The target was a DUF1904 domain-containing protein from Bacteroidales.

Target sequence: MPFLRFHAVEKSRLDLVGERLISEIVRTLGCPRETVVIEAIDSSFISGHEQFQAYPFVKVEYFKRPLEQQNAVAKIIFECLKEIGYPESDVYFSFLEKDCYYENGEVIK

Starting nanobody, numbered sequentially along the chain: QVQLQESGGGLVQPGGSLTLSCAASGYTDSIKLMGWFRQAPGKENEGVAAIYIVGGVPTYADSVKGRFTISRDNAKDTVYLRMNSLKPEDTAIYYCASLVRVRGGGYRPDYWGQGTQVTVSS

Here is the predicted structure of the unmutated complex.
């Protein structure tokens, strides 16, 4: 159940690589295709001083995998973003905990 | 050391256009990103636009999207800001800056130019 949340990426550009992102992640993680969720987050950034938001950052949230798979997911995201015109990006991971995911009000096993 | 020099500011009527230039000199090989900032009277400094030296999608502040265009000429180490459909609220001192990466998708200014005044008034 990988959730990919893209910040500072135009939706129309992200759409160009959406199918490739899903396919590469499914191949890497061995998860069902339908469990891959990709979001383009429409955010406003508050900059009240000498700082400027200029490159994408992406939160990946899933049940923890071996570091080799984690590194592969991060590289897939970076290469896809670079191809659609974002030469720099940050990717960071947050891990779902056992017994912390509910489906229609019921904890999944 | 890097030195940045802006030019092209001036007085323009609402709806008018200006193009700002920023010439970079010195040790420019390490610069990956350049941008424009502005400071209106009594307001905080704000980012306007940024562009990668090599490739990449330009970034714009929401207040200038569709009206301003940032571009570059690598042969001249020069960055441009074409400003169209200018409004009185665009009145500010415009600064060119080189940008260094900060984690979390941001950049901060490293080297600043001296600034060029843009005044939009009837």
């Amino acid at each position: 159940m990988p959730f990919l949340r893209f910040h500072a990426v135009e939706k129309s550009r992200l759409d160009l690589v959406g199918e490739r992102l899903i396919s590469e992640i499914v191949r890497t993680l061995g998860c069902p295709r339908e469990t891959v969720v990709i979001e383009a987050i429409d955010s406003s950034f508050i900059s009240g001083h000498e700082q400027f938001q200029a490159y994408p950052f992406v939160k990946v949230e899933y049940f923890k995998r071996p570091l080799e798979q984690q590194n592969a997911v991060a590289k897939i995201i970076f290469e896809c973003l670079k191809e659609i015109g974002y030469p720099e990006s940050d990717v960071y991971f947050s891990f779902l905990e056992k017994d912390c995911y509910y489906e229609n009000g019921e904890v999944i096993k | 050391q890097v030195q940045l020099q802006e030019s092209g500011g001036g007085l323009v009527q609402p709806g008018g256009s200006l193009t700002l230039s920023c010439a970079a000199s010195g040790y420019t090989d390490s610069i990956k990103l350049m941008g424009w900032f502005r400071q209106a009277p009594g307001k905080e400094n704000e980012g306007v636009a940024a562009i990668y030296i090599v490739g990449g999608v330009p970034t714009y502040a929401d207040s200038v999207k569709g009206r301003f265009t940032i571009s570059r000429d690598n042969a001249k180490d020069t960055v441009y800001l074409r400003m169209n459909s200018l409004k009185p609220e665009d009145t500010a001192i415009y600064y060119c800056a080189s940008l260094v990466r900060v984690r979390g998708g941001g950049y901060r200014p490293d080297y600043w130019g001296q600034g060029t005044q843009v005044t939009v008034s009837s």

Nothing here was measured, as both the structures and the outcomes came from computational prediction.

## Trial 1: Gly105Tyr and Gly106His

In the Gly105Tyr, Gly106His variant, predicted recognition of the target was about the same, and the starting design remained the reference. In CDR3, Tyr105 kept glycine's backbone pairing with the target's Ala54 and Tyr55 and added packing against its Tyr55, Phe57 and Asp90. His106 hydrogen-bonded to target Gln51. Losses elsewhere, including the backbone hydrogen bond from binder Gly104 to target Asp90, may have cancelled these gains.

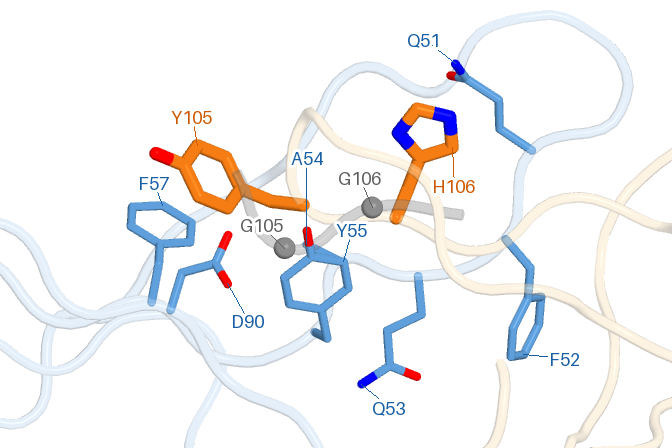
Gly105Tyr and Gly106His near target Gln51, Tyr55, Phe57 and Asp90, with old side chains gray, new ones orange and target residues blue. Each close-up shows one of several predicted models, with close polar atoms joined by dashes; the description keeps to bonds found in a majority of the models.

## Trial 2: Tyr52Met, Gly104Asp and Tyr107Ser

With Tyr52Met, Gly104Asp and Tyr107Ser, predicted affinity fell below that of the reference. No reliable complex emerged, leaving only the old contacts as a guide. In CDR2, Tyr52 had rested on the target's Pro87 and Glu88. In CDR3, Tyr107 had covered target Ala54 and Tyr55 and hydrogen-bonded to Glu88, a span serine is too short for. Asp104 may also have been repelled by target Asp90.

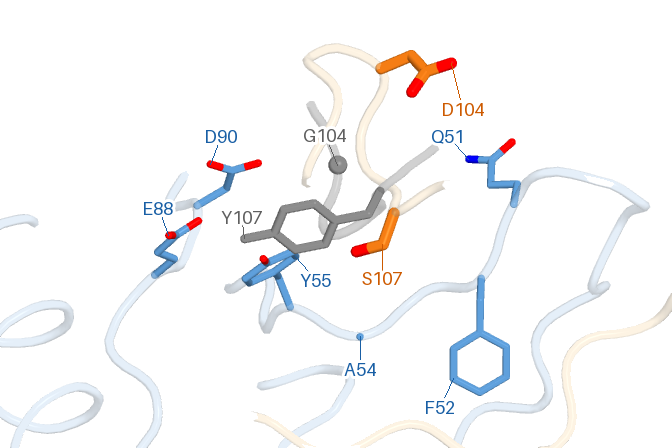
Tyr107Ser and Gly104Asp with target Ala54, Tyr55, Glu88 and Asp90.

## Trial 3: Val102Ile and Gly106Leu

Val102Ile and Gly106Leu yielded a binder predicted to grip the target more firmly, and it became the reference. Gly106 had only grazed the target, whereas leucine lay against its Gln51 and Gln53, whose side chains offer nonpolar stems. Ile102 lost valine's backbone hydrogen bond to target Tyr55 and made little contact, while binder Arg101 gained packing on target Glu88. Leucine seemed the likelier contributor, though it was not tested alone.

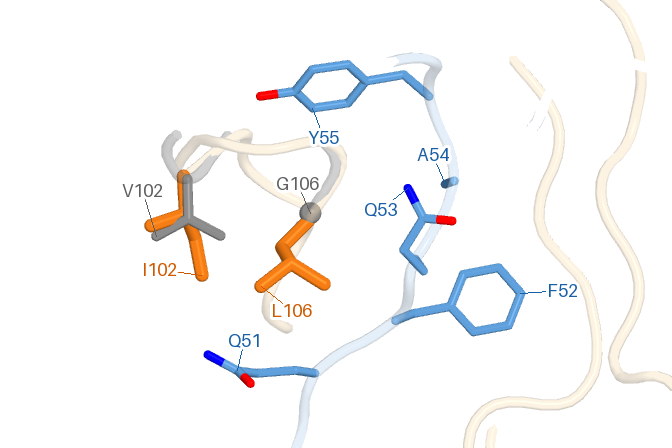
Gly106Leu and Val102Ile beside target Gln51, Gln53 and Tyr55.

## Trial 4: Leu33Arg, Tyr52Leu and Ile53Leu

With Leu33Arg, Tyr52Leu and Ile53Leu adopted, the target was predicted to be held more tightly, and all three were carried forward. In CDR1, Leu33 had only brushed target Ala54, but the longer, positive arginine formed a salt bridge with target Glu88. Binder Arg101 lost its own bridge to that glutamate. Leu52 kept tyrosine's packing on the target's Pro87 and Glu88 without the hydrogen bond to Glu88, and binder position 53 made no lasting contact before or after. The new charge pairing was a plausible, though not isolated, cause.

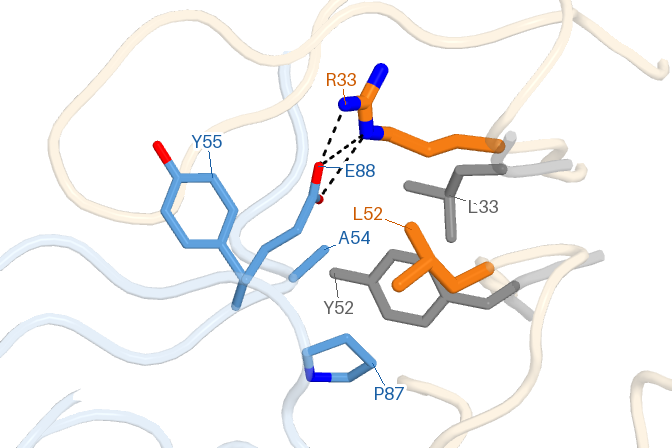
Tyr52Leu and Leu33Arg near target Ala54, Pro87 and Glu88.

## Trial 5: Thr59Asp

In the modelled complex, the Thr59Asp variant bound far less favorably than the reference. This CDR2 threonine had sat against the target's Phe52 and Ala54 and hydrogen-bonded to the Ala54 backbone. Aspartate kept the packing but lost the bond, and a new contact between binder Asn45 and target Glu50 did not compensate. Shielding a charge from water against two nonpolar residues is costly, which probably explained much of the drop.

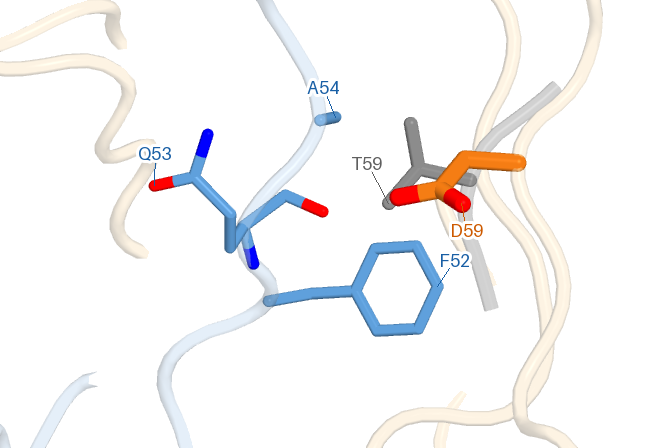
Thr59Asp against target Phe52, Gln53 and Ala54.

## Trial 6: Arg101Trp, Gly105His and Leu106Trp

In the Arg101Trp, Gly105His, Leu106Trp variant, predicted recognition was far poorer, with no trustworthy binding pose. Arg101 in CDR3 had formed a salt bridge with target Asp90, hydrogen-bonded to Tyr55 and the Ser89 backbone, and packed against Tyr55 and Glu88. Tryptophan could not supply its charge. The larger residues at binder positions 105 and 106 may also have crowded the loop, so the blame could not be divided.

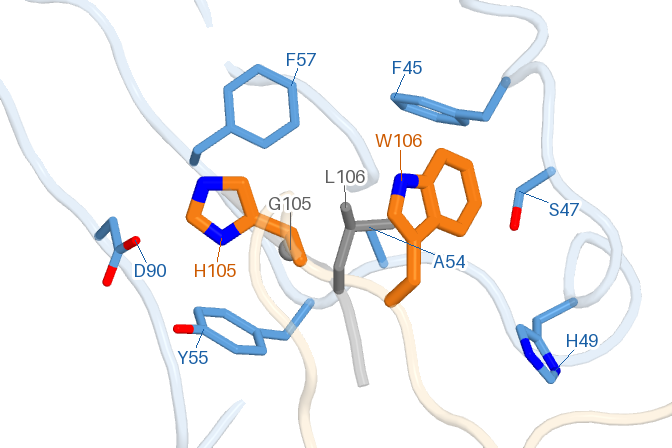
Leu106Trp and Gly105His with target His49, Tyr55, Phe57 and Asp90.

## Trial 7: Gly104Pro, Gly105Phe and Tyr107Leu

For Gly104Pro, Gly105Phe and Tyr107Leu together, computed affinity dropped far below the reference, and the binder could not be placed reliably. Both glycines had bonded through their backbones, Gly104 to target Asp90 and Gly105 to target Gln53, Ala54 and Tyr55. Proline lacks an amide hydrogen and restricts loop shape, while Leu107 had no hydroxyl for target Glu88. Those looked likelier causes than Phe105, since tyrosine had been tolerated there.

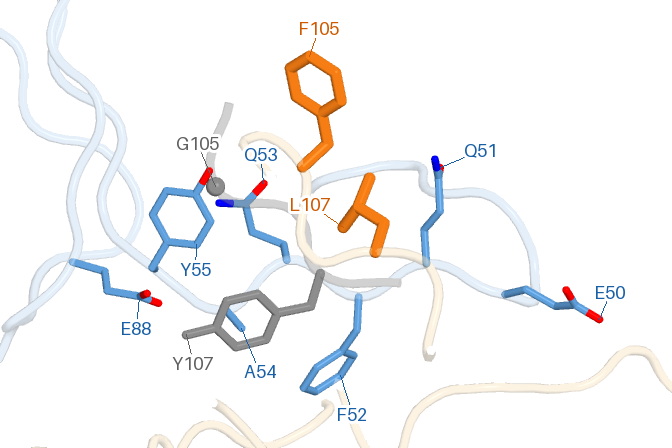
Gly105Phe and Tyr107Leu, superimposed on the earlier design's pose, near target Phe52, Ala54, Tyr55 and Glu88.

## Trial 8: Arg33Leu and Pro109Glu

Arg33Leu and Pro109Glu gave a binder expected to grip the target far less firmly. There was no dependable complex to inspect. Restoring Leu33 removed the arginine's salt bridge with target Glu88, and Glu109 put a negative charge where the CDR3 proline had rested on target Glu50. Earlier designs had docked with Leu33, so repulsion between the glutamates may have added to the damage.

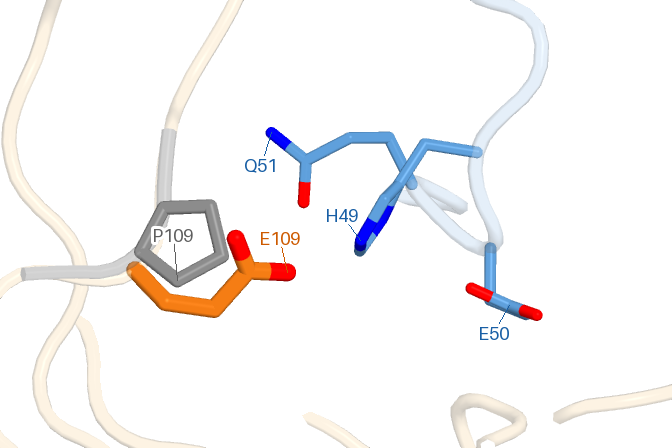
Pro109Glu next to target His49, Glu50 and Gln51.

## Trial 9: Arg33Leu, Val57Tyr and Leu106Gly

Had Arg33Leu, Val57Tyr and Leu106Gly been adopted, the predicted hold on the target would have been far weaker. The pose was again uncertain. The two reversions took away the side chains that had engaged target Glu88 and Gln53. In CDR2, Val57 had nestled against the target's Arg13, Gly85 and Tyr86 while pairing with the Gly85 backbone, and tyrosine may have been too large for that spot.

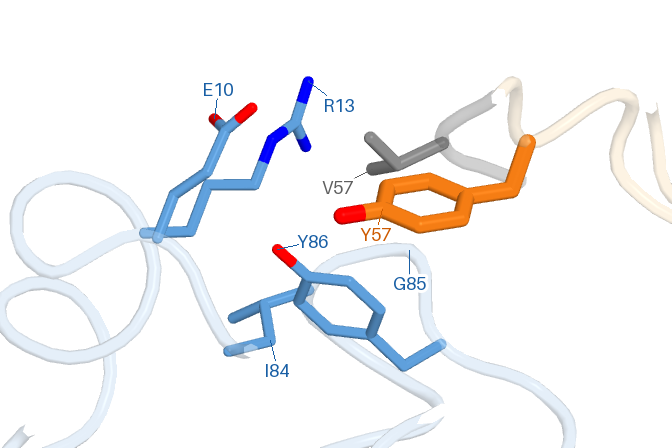
Val57Tyr, superimposed on the earlier design's pose, near target Arg13, Gly85 and Tyr86.

## Trial 10: Gly56Thr, Gly105Asn and Leu106Asp

In the calculations, the Gly56Thr, Gly105Asn, Leu106Asp variant bound far less favorably than the reference and found no convincing orientation. Gly56 in CDR2 had only skimmed the target's Gly85 and Pro87. Asp106 put a short, charged group where leucine had leaned on target Gln53, and Asn105 might have disturbed the backbone pairing with target Ala54 and Tyr55. The separate effects remained unknown.

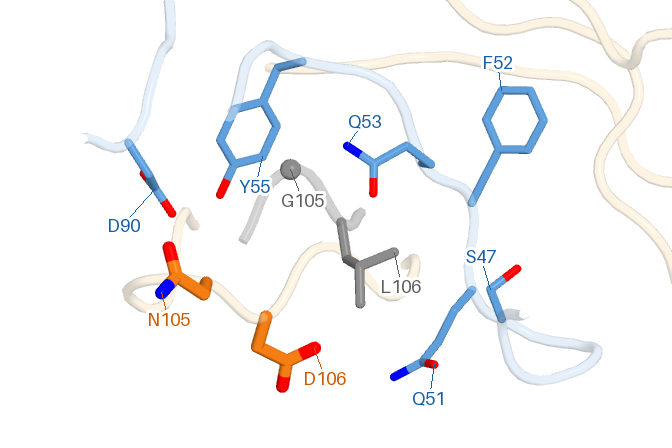
Gly105Asn and Leu106Asp, superimposed on the earlier design's pose, with target Gln51, Gln53, Tyr55 and Asp90.

## Trial 11: Thr59Leu, Arg103Phe and Tyr107Phe

In the Thr59Leu, Arg103Phe, Tyr107Phe variant, modelled recognition was far poorer, and no credible complex formed. Two bonding hydroxyls disappeared, that of Thr59 to the target's Ala54 backbone and that of Tyr107 to its Glu88. Arg103 in CDR3 had hardly met the target, but its charge near target Asp90 may have helped from a distance.

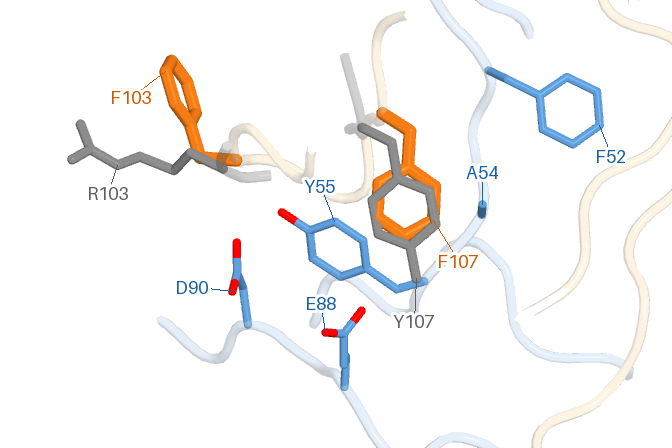
Tyr107Phe and Arg103Phe near target Tyr55, Glu88 and Asp90.

## Trial 12: Arg103Gln and Gly105Lys

With Arg103Gln and Gly105Lys, predicted affinity was greatly diminished, and the binder's placement was unreliable. Arg103 had made only marginal contact with the target's Tyr55 and Asp90, so the contacts did little to explain its role. Lysine may have fitted poorly where the Gly105 backbone met target Ala54 and Tyr55, though size alone would not account for that, given the earlier tyrosine.

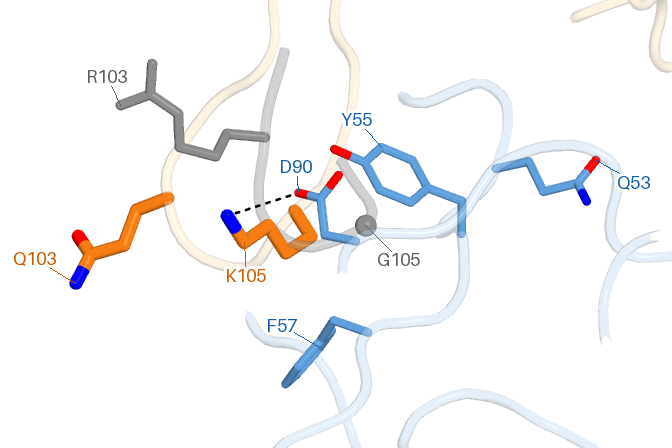
Gly105Lys and Arg103Gln with target Gln53, Tyr55, Phe57 and Asp90.

## Trial 13: Arg33Tyr, Val57Ile and Tyr107Phe

Arg33Tyr, Val57Ile and Tyr107Phe produced a binder predicted to grip less firmly than the reference. Ile57 reproduced valine's contacts, so the changes around target Glu88 were more suspect. Tyr33 offered it a neutral hydrogen bond in place of a salt bridge, Phe107 kept its other contacts but could not bond to it, and binder Leu52 stopped packing on it. Binder Arg101 regained its bridge to Glu88, apparently without making up the difference.

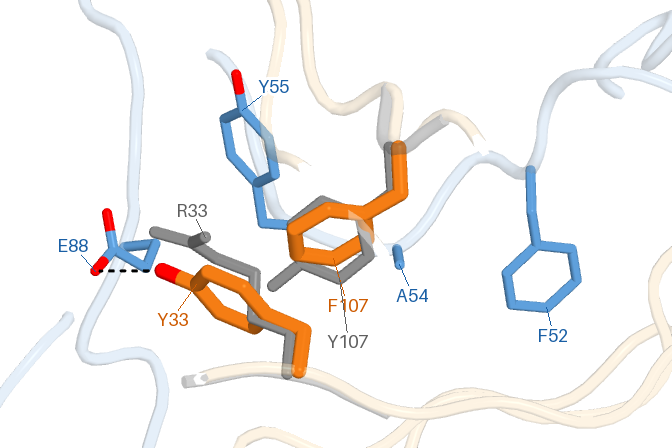
Tyr107Phe and Arg33Tyr with target Ala54, Tyr55 and Glu88.

## Trial 14: Asp29Ser

Once Asp29Ser was introduced, the target was expected to be held more tightly, and this variant became the reference. Neither residue at this CDR1 position made a stable contact with the target, so the contacts did not explain the gain. Removing a negative charge might have eased the approach to an acidic surface or changed the loop's preferred shape.

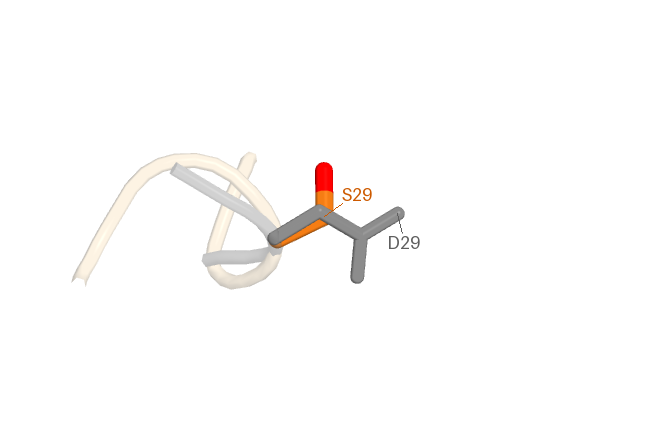
Asp29Ser, with no target residue close enough to be drawn.

## Trial 15: Tyr107Ile

In the predicted complex, the Tyr107Ile variant bound less favorably than the reference. Isoleucine kept the backbone pairing with target Phe52 and the packing on Ala54 and Tyr55, and also packed against Phe52. It lost the hydrogen bond to target Glu88, although binder Arg101 again bridged to that residue. As a lone replacement, it suggested that nonpolar bulk could not stand in for tyrosine's ring and hydroxyl.

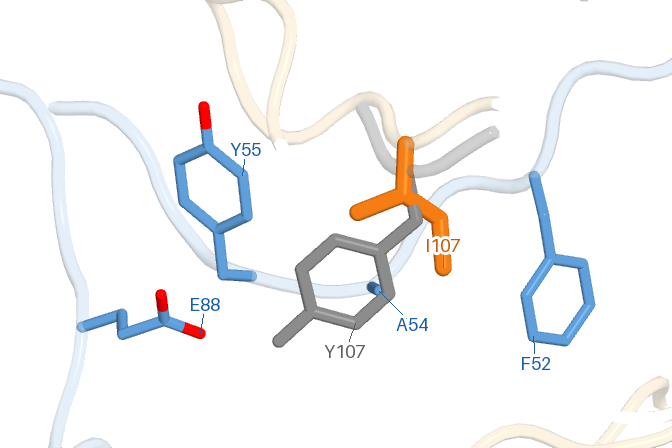
Tyr107Ile among target Phe52, Ala54, Tyr55 and Glu88.

## Trial 16: Thr59Ile, Gly105Ser and Tyr107Met

In the Thr59Ile, Gly105Ser, Tyr107Met variant, computed recognition was far poorer. Ile59 and Met107 preserved their packing but lost the hydrogen bonds to the target's Ala54 backbone and Glu88, respectively. Ser105 added a backbone bond to target Asp90 and packing on Tyr55 and Phe57. Those extra contacts did not rescue the design, plausibly because the two missing hydroxyls mattered more.

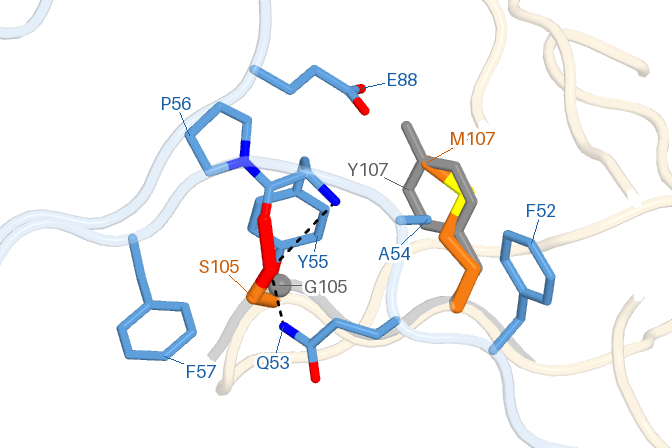
Gly105Ser and Tyr107Met near target Ala54, Tyr55, Phe57 and Glu88.

## Trial 17: Ala50Ser, Val57Ile and Pro109Val

With Ala50Ser, Val57Ile and Pro109Val, predicted affinity improved over the reference, and all three were kept. Unlike proline, Val109 had a backbone amide hydrogen, and it formed a backbone hydrogen bond with target Glu50 while still packing on it. Ser50 in CDR2 rested on target Phe52 as alanine had, and Ile57 kept the backbone bond to target Gly85 but packed only on Arg13 and Tyr86.

Framework Phe37 gained contact with target Glu50 and Gln51, and binder Arg33 with target Ala54, while binder Gly105 lost its bond to target Gln53. The new backbone pairing was an attractive explanation, but no variant isolated it.

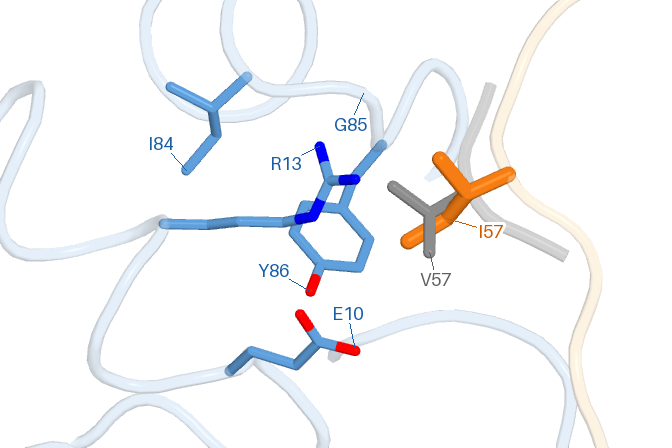
Val57Ile against target Arg13, Gly85 and Tyr86.

## Trial 18: Ile102Gln and Gly105Met

Ile102Gln and Gly105Met yielded a binder predicted to grip far less firmly, with no well-defined pose, so the reference stood. Ile102 had made little contact with target Gln51 and Tyr55, whereas Gly105 had paired with the backbone of target Ala54 and Tyr55. Either replacement could have altered the shape of CDR3, and the contacts did not reveal which.

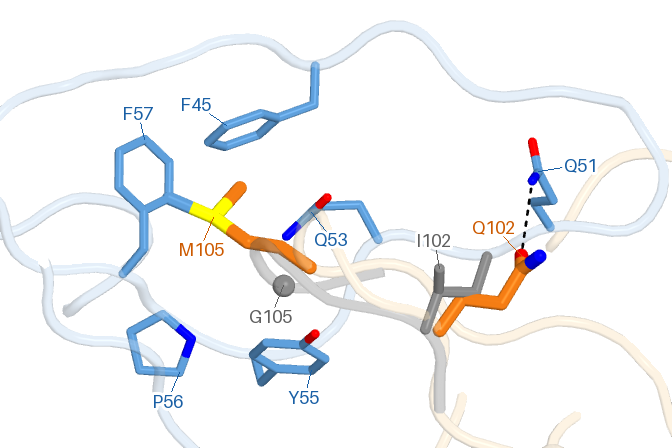
Gly105Met and Ile102Gln near target Gln51, Gln53, Tyr55 and Phe57.

## The final design and the target's preferences

The best design came from trial 17 and was predicted to bind far better than the start, with a confidently modelled interface. It carried Asp29Ser, Leu33Arg, Ala50Ser, Tyr52Leu, Ile53Leu, Val57Ile, Val102Ile, Gly106Leu and Pro109Val.

Final sequence: QVQLQESGGGLVQPGGSLTLSCAASGYTSSIKRMGWFRQAPGKENEGVASILLVGGIPTYADSVKGRFTISRDNAKDTVYLRMNSLKPEDTAIYYCASLVRIRGGLYRVDYWGQGTQVTVSS

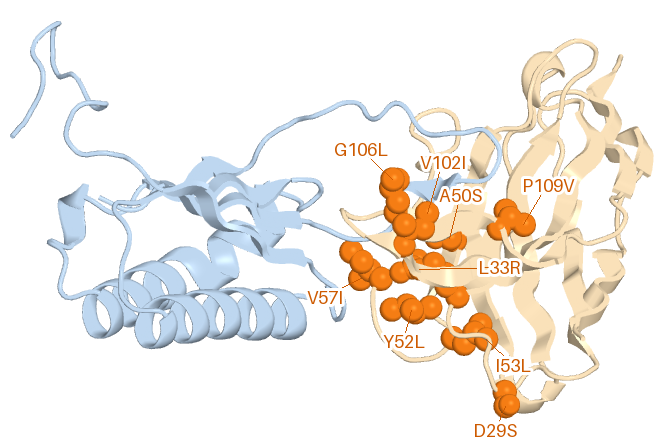
The final complex, with the target pale blue, the binder pale orange and side chains that differ from the start as orange spheres.

The predictions favored a CDR3 that paired its backbone with the target's Glu50 to Tyr55 stretch through Gly105, Tyr107 and Val109, with Gly104 bonding to target Asp90. Glycine was the safest choice at 105, where only the tyrosine-containing variant held level, though every replacement there came with others. The target's acidic Glu88 and Asp90 were best met by arginines at binder positions 33 and 101 and by Tyr107, which no variant gave up without a predicted loss.

Around that core, the models favored compact nonpolar side chains: Leu52 on target Pro87 and Glu88, Ile57 on target Arg13 and Tyr86, and Leu106 on target Gln53. Target Phe52 suited small, uncharged partners at binder positions 50 and 59, with threonine preferred at 59 even though its hydrogen bond was absent from the final model. Framework Phe37, Glu44, Asn45 and Trp112 completed the contact around target His49 to Gln51.

The clearest things to avoid, according to the predictions, were aspartate at binder position 59 and the loss of Tyr107. Serine was also preferred to aspartate at 29. Less certainly, since they came only in combinations, the predictions argued against acidic residues at binder positions 104, 106 and 109, proline at 104, a large ring at 57, and removing the arginines at 33, 101 or 103.